# A three-helix minibinder against a pentapeptide repeat-containing protein

The target, a pentapeptide repeat-containing protein from Actinomycetes: MSQTLFGGTSWKERPDTSADMFGTFAVVRQLHEMLWYLVEAAELTTMSDLAEQVNELRSEILRTLDDDASSILAADVASIRADARSTLIEVSEEARGGYAAAAAAAAASAGVSELHPAADLVGRDLRSVRLCGADLRGAYLIAADLRRGDLAGVDLLGADLRDARLDGADLSRALFLTQLQVDAAQGDGATVLPPALRRPRHWLG

The starting binder, 69 residues long: SNDEVIEKFMMEQLEILKESVIGLIIDEEQAKKLESLIQRFIDDPSTSPEVKEFLREFLEELKEEFKNQ

Folding the sequences together gives this model.
Amino acid sequence: MSQTLFGGTSWKERPDTSADMFGTFAVVRQLHEMLWYLVEAAELTTMSDLAEQVNELRSEILRTLDDDASSILAADVASIRADARSTLIEVSEEARGGYAAAAAAAAASAGVSELHPAADLVGRDLRSVRLCGADLRGAYLIAADLRRGDLAGVDLLGADLRDARLDGADLSRALFLTQLQVDAAQGDGATVLPPALRRPRHWLG
Amino acid sequence: SNDEVIEKFMMEQLEILKESVIGLIIDEEQAKKLESLIQRFIDDPSTSPEVKEFLREFLEELKEEFKNQ
Repeated sequence: MSQTLFGGTSWKERPDTSADMFGTFAVVRQLHEMLWYLVEAAELTTMSDLAEQVNELRSEILRTLDDDASSILAADVASIRADARSTLIEVSEEARGGYAAAAAAAAASAGVSELHPAADLVGRDLRSVRLCGADLRGAYLIAADLRRGDLAGVDLLGADLRDARLDGADLSRALFLTQLQVDAAQGDGATVLPPALRRPRHWLG
Repeated sequence: SNDEVIEKFMMEQLEILKESVIGLIIDEEQAKKLESLIQRFIDDPSTSPEVKEFLREFLEELKEEFKNQ
């Protein structure tokens, strides 16, 4: 029965098909990702207006996840994500503000002006760079060398950590780190993670 | 056959989604809600037997992840 792929009907055009299951789980994954970040944001912010924004978004996501599959599939995830992104940026700026002096000193001493969102840091040796408080949202850290680094206050939301070297690094106060990012990286028994995350099995050795 | 190729592709995509979503579940309450959603797809007659078997494994992994929480 291959006509769905070649003859006309896509998976998304058949609400009661396996394509709807894929779509539903894809939305569920995105909602859980945002919820993961917003739970951390609630712990980070001390500003009452921002805490209220975070709580409103969390409530909206939880209500959506409580719905049936067809309602989840139809959710306006793009709108929720845009609001979450805006709120998470503000929380990040607040949280990283506590590291502002260290970040300024690191930029001056290391000469690295490329620590910014979506930075291309692929394969870079960052062991001598002071990273504390850097905004590395969406940064490409593929195969970057971060061994024994202090990543306190570094925003890693959406950063690509595939094959990043984290041996002995302290990520206990890194912001918005997910288990999937940690699982994609290389580390060891000395790597320190935020409390909600666990050491991947492949780090044993 | 083409049906076998489609099924294999779908199973690979489901495995990727499973691994990513399990790592994002914040607590047992949300895990239970996801278990209920998975069970509804297991109970759906249009879900192929191979996909149902995968979903039962997904359900078991999710339950094990939060068994001692």

The site is mostly helical, centred on target M21, F22, F25 and R29 and extending to H32 and W36. Binder helix 1 lies along this stretch, and the following loop meets W36 and V39. Helix 2 spans target F25 and the D66–A69 segment, while helix 3 reaches M21 and F25.

All structures and outcomes here are computed predictions, with no measured affinities behind them. Each mutant is compared with its parent, the best design up to that point.

## Around target F25 and F22

L34→F/L37→N is predicted to make the binder hold the target far more weakly. In the parent both leucines rest on target F25, and L37 also meets T24 and A69. N37 trades that packing for a hydrogen bond to the A69 backbone, F34 adds target V28, and the pose shifts. Lost nonpolar packing and crowding by the new ring are both plausible causes.

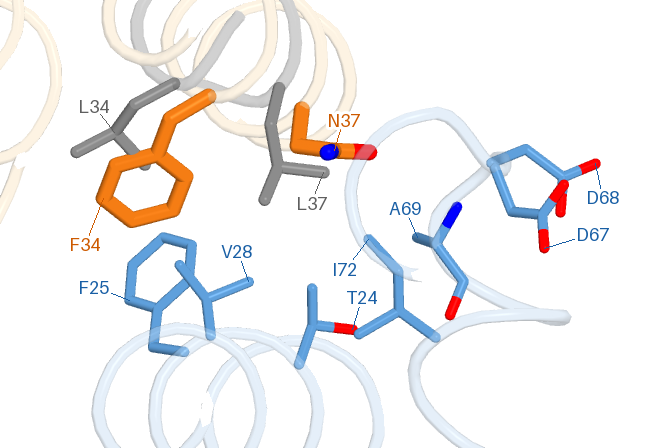
L34→F/L37→N near target T24, F25, V28 and A69, with old side chains in gray, new ones in orange and target residues in blue. In every panel, a dashed line is a polar contact in that particular model; the text follows the consensus of the predictions, so the two can differ.

D3→I/F58→Y is probably far looser than the parent, and the model cannot place it with confidence. Binder D3 has no stable contact with the target, whereas F58 sits against target F25. I would suspect the tyrosine hydroxyl, which is costly to bury without a partner, but the pair does not isolate it.

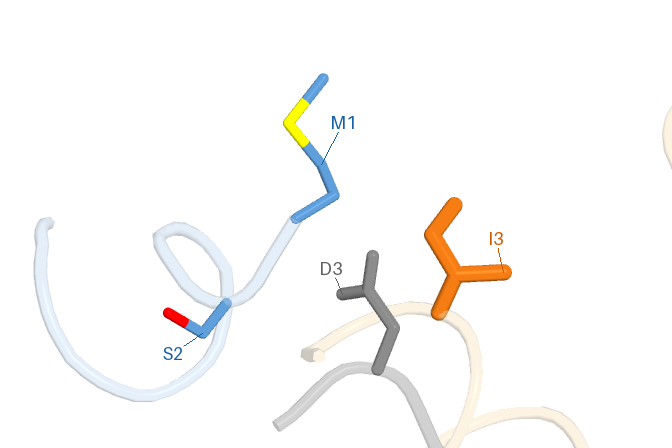
D3→I laid onto the parent's pose, with target M1 and S2.

For M10→I/I38→L, the computed verdict is detrimental. Binder L38 keeps the contact with target F25, but I10 no longer reaches target S18 and F22 as the methionine does. The shorter, β-branched side chain may be unable to span the gap, although the change at 38 could contribute.

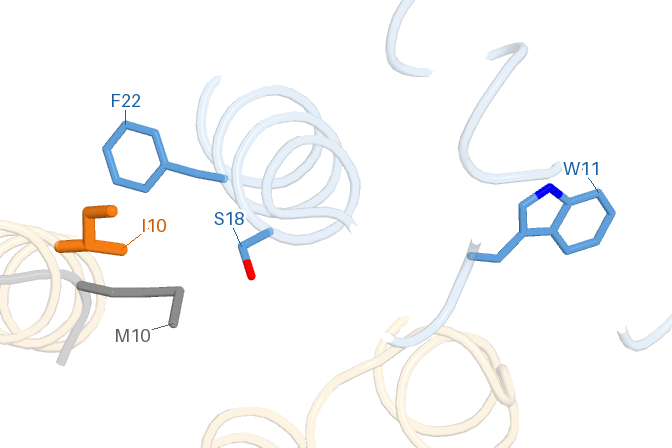
M10→I beside target W11, S18 and F22.

With M10→L/I25→V, predicted binding goes down. Binder L10 only grazes target S18 and loses F22, while V25 retains little of the isoleucine's contact with target H32. Both replacements for M10 give up F22, suggesting that methionine's reach matters, though each comes with a second mutation.

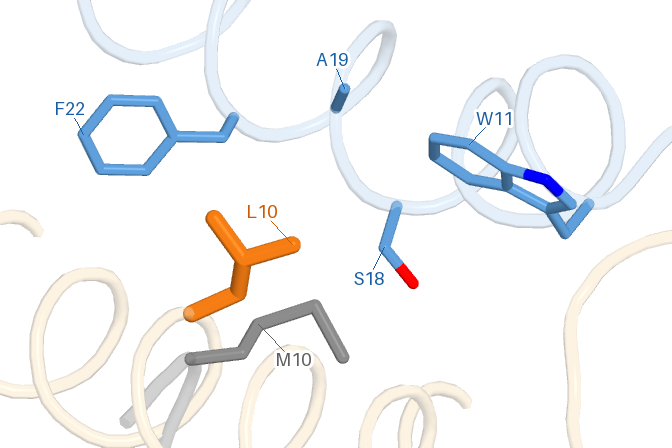
M10→L beside target W11, S18, A19 and F22.

## Helix 2 and the amino terminus

For F41→H/L55→I, the modelled affinity declines steeply, and no reliable pose emerges. Binder F41 lies against target M21, T24, F25 and A69, with L55 sharing M21 and F25. A polar imidazole and a β-branched neighbour could each disturb this largely hydrophobic cluster.

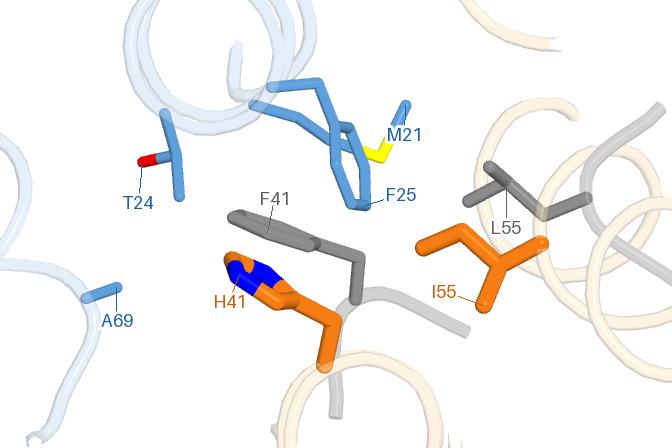
F41→H/L55→I with target M21, T24, F25 and A69.

K33→Y is expected to make the binder hold the target no differently. The lysine forms a salt bridge with target D66, whereas the tyrosine lies across L62, L65 and D66. Added packing may offset the lost charge pair, and exposed salt bridges are often worth little because water solvates both partners well.

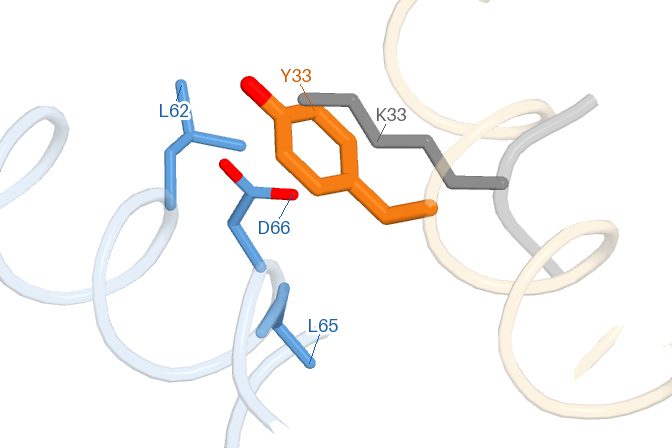
K33→Y facing target L62, L65 and D66.

F41→I is probably a looser binder than the parent. The isoleucine still touches target M21, F25 and A69 but misses T24, and neighbouring binder L37 loses F25. New contacts elsewhere, including a hydrogen bond from binder E7 to target S18, do not compensate. This single mutation suggests that hydrophobicity alone cannot replace the size and flat face of the phenyl ring.

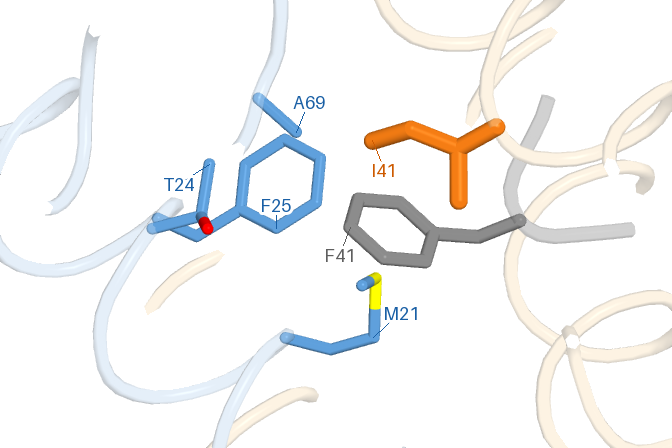
F41→I among target M21, T24, F25 and A69.

N2→S/D3→E comes out as inconsequential in the prediction. Neither binder position has a lasting contact with the target before or after, so these conservative polar swaps presumably leave the interface undisturbed.

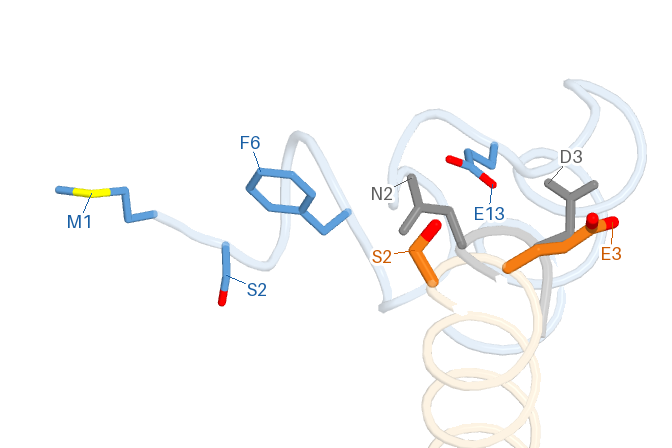
N2→S/D3→E with target M1, S2, F6 and E13.

With K33→L, predicted binding goes up, and this mutant becomes the parent. The leucine gives up the salt bridge and rests on target L65 and D66. Binder Q30 gains a hydrogen bond to target H32 and a contact with L35, binder L37 reaches target I72, and binder I26 loses L35.

A compact, helix-favouring side chain may let helix 2 settle better. Tyrosine also reaches L65 and brings several of the same adjustments, however, so the contacts do not fully explain the difference.

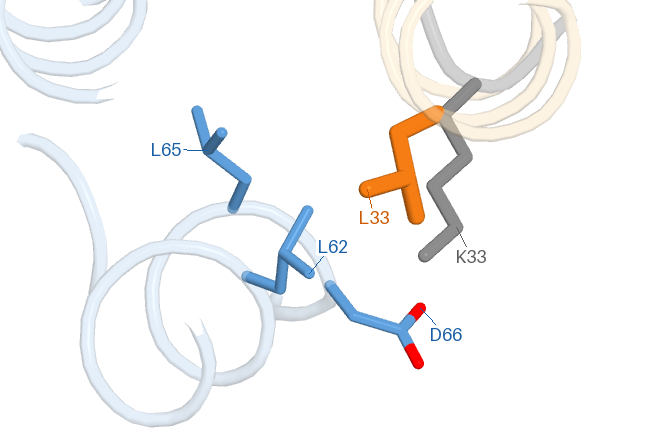
K33→L facing target L62, L65 and D66.

For R40→Q, the computed affinity holds steady. The arginine donates a hydrogen bond to the backbone of target D67; the glutamine instead bonds to the A69 backbone and touches D68. Binder L17 and L37 rearrange their contacts too, with no clear net effect.

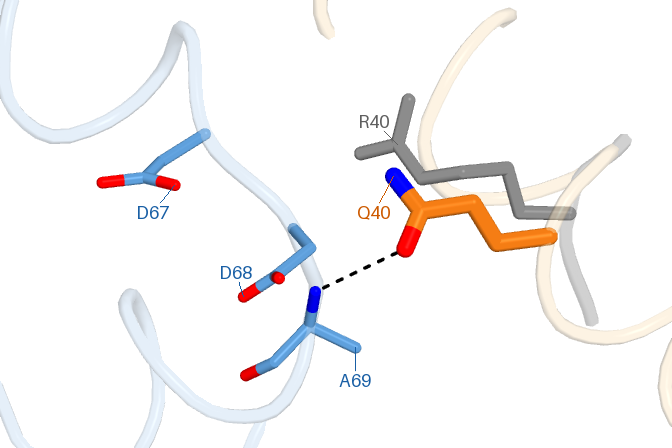
R40→Q beside target D67, D68 and A69.

R40→T is predicted to leave binding much as it is. The short threonine loses the hydrogen bond to target D67 and finds no regular partner. Together with the glutamine result, this suggests that a polar contact at this edge contributes little.

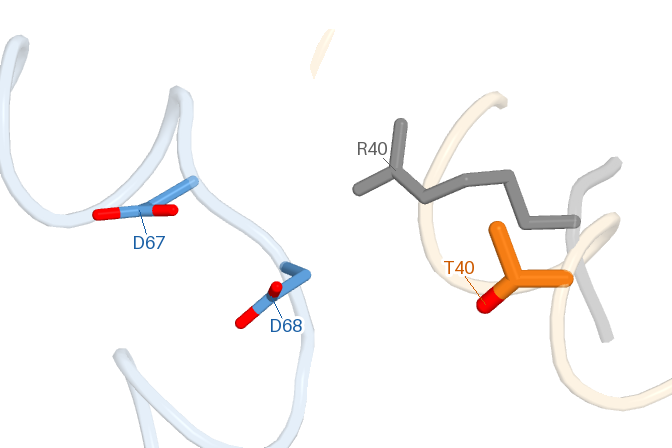
R40→T beside target D67 and D68.

## The M21 patch and the flank of helix 2

I25→M/F41→L is probably much looser than the parent, with no dependable pose. It alters the binder's loop contact with target H32 and removes the ring from the M21/F25 patch. Since F41→I alone is unfavourable, the missing ring is a likely contributor, but M25 may share the blame.

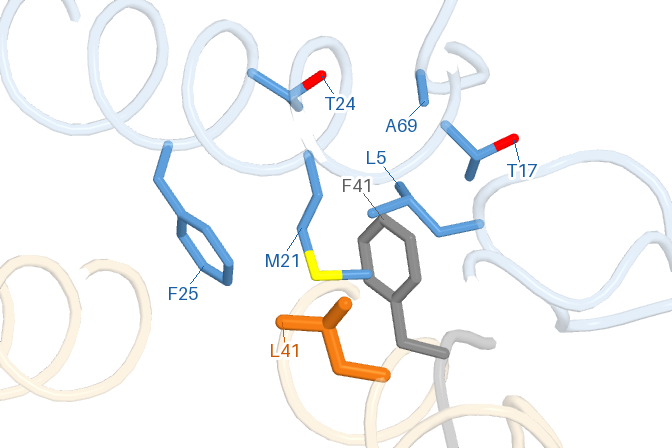
F41→L with target M21, T24, F25 and A69.

The modelled verdict on V51→L is neutral. The binder's valine touches target M21, and the leucine keeps that contact while extending to S18. There seems to be room here, but little to earn from brushing a small polar residue.

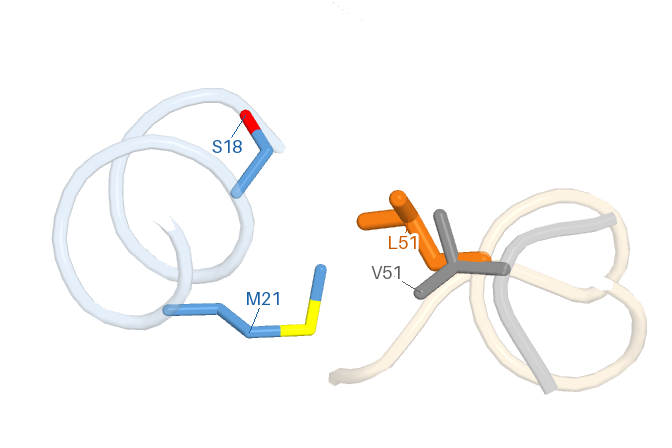
V51→L beside target S18 and M21.

With E29→Q/I38→A, expected binding falls sharply, and the binder's placement becomes uncertain. Binder E29 only skims target L62, while I38 bears directly on target F25. Alanine would probably leave a cavity there and could loosen the binder's own core, although the loss of charge at 29 is not tested separately.

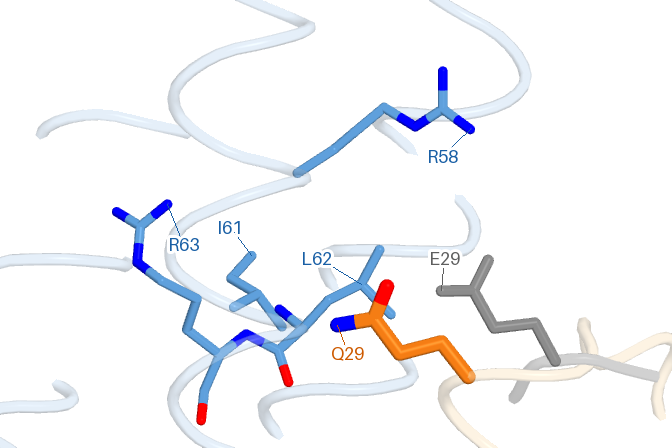
E29→Q laid onto the parent's pose, with target R58, I61, L62 and R63.

## Target R29 and the H32–W36 edge

For S20→E/V21→I, the predicted affinity improves, and both mutations join K33→L in the new parent. The binder's original serine and valine simply touch target R29. E20 now forms a salt bridge with it and contacts target L180, while I21 extends to target F25 and V28 without losing R29. Charge pairing and fuller nonpolar packing both suit this spot, and either could account for the gain.

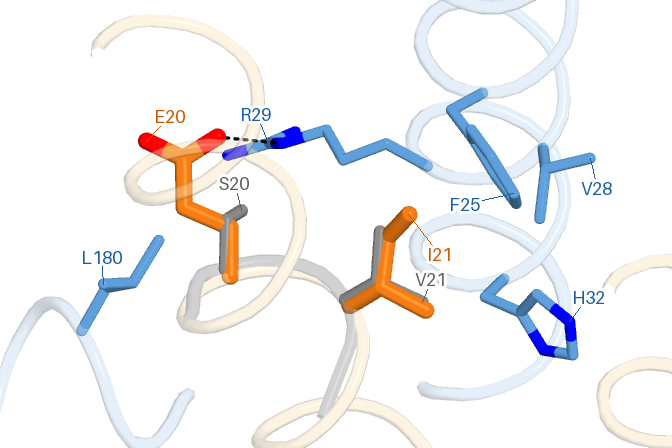
S20→E/V21→I with target F25, V28, R29, H32 and L180.

L17→I/I21→N is predicted to make the binder grip the target far less well. Binder I17 keeps target F22 and F25 but loses A26 and R29. N21 abandons target F25 and V28, staying on R29 and hydrogen-bonding to H32, and the pose shifts. As with N37, a new hydrogen bond accompanies lost packing near F25 and appears to be poor compensation.

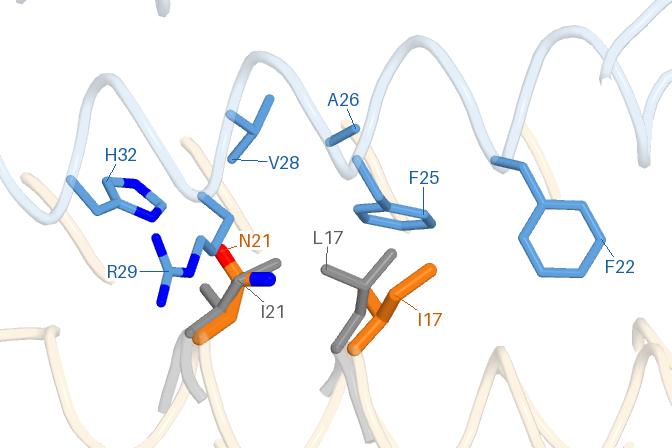
L17→I/I21→N with target F22, F25, A26, V28, R29 and H32.

I25→T/I26→Q is probably indistinguishable from the parent in binding. Binder T25 stays on target H32 and adds a hydrogen bond, while binder Q30 loses its hold on that histidine. Q26 lies against target W36 and V39 as the isoleucine does. The loop seems to tolerate polar groups, perhaps because they remain partly exposed to water.

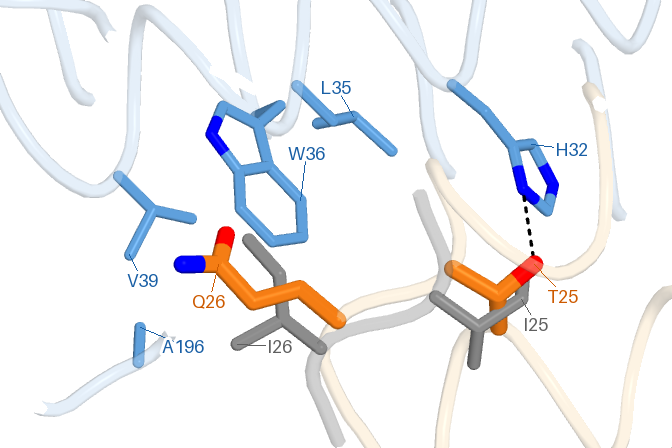
I25→T/I26→Q with target H32, L35, W36 and V39.

For L24→Y/I26→Q, the computed verdict is no real change. Binder Y24 keeps the leucine's contacts with target H32, E33 and W36 and adds T178 and L180, while Q26 again stays on W36 and V39. Binder Q30 loses its hydrogen bond to H32, which may offset the wider coverage, or these peripheral contacts may simply count for little.

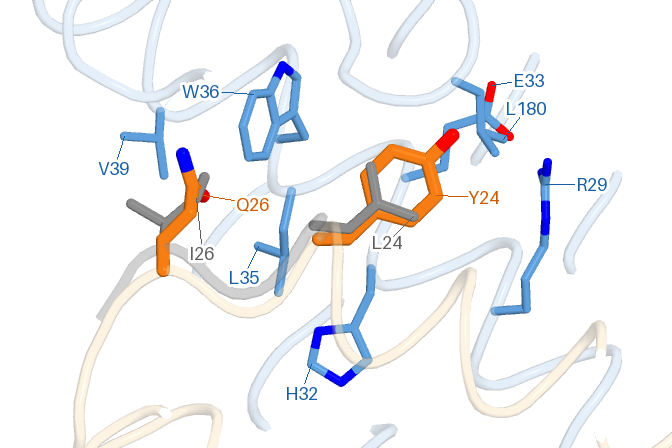
L24→Y/I26→Q with target H32, E33, W36, V39 and L180.

## The interface as a whole

The best design overall carries S20→E/V21→I/K33→L. It is predicted to bind better than the starting binder, with a confidently modelled interface.

Its sequence: SNDEVIEKFMMEQLEILKEEIIGLIIDEEQAKLLESLIQRFIDDPSTSPEVKEFLREFLEELKEEFKNQ

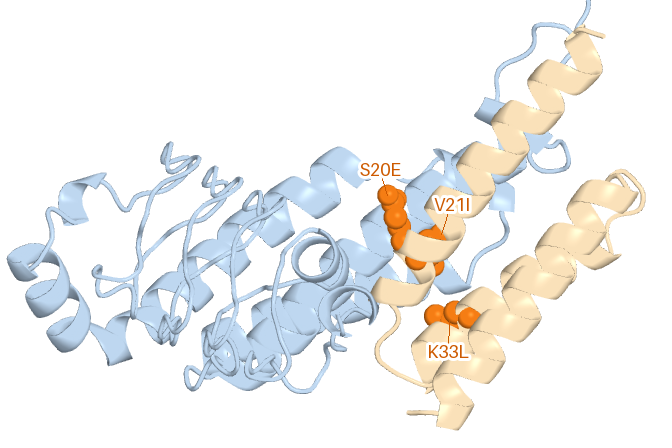
The final complex, with the target in pale blue, the binder in pale orange and the side chains that differ from the start as orange spheres.

The predictions favour a close-fitting hydrophobic surface around target M21, F22 and F25, supplied by binder M10, L14, L17, I21, L34, L37, I38, F41, L55 and F58. The clearest preference is for phenylalanine at 41, where even isoleucine alone is unfavourable. The case for a long methionine at 10 and for full-sized nonpolar residues at 17, 37, 38, 55 and 58 rests on paired mutations and is less certain.

Beside that core, the models favour glutamate at binder 20 together with isoleucine at 21, pairing with target R29 and covering F25 and V28. At binder 33, facing target D66, they prefer leucine to lysine or tyrosine. Binder 24 to 26 cover target H32 and W36 and can accept some polar groups, while positions 2, 3, 40 and 51 tolerate modest changes without predicted gain.

What the predictions argue against is shrinking the side chains around target F25, introducing polar groups there, or trading that packing for a hydrogen bond.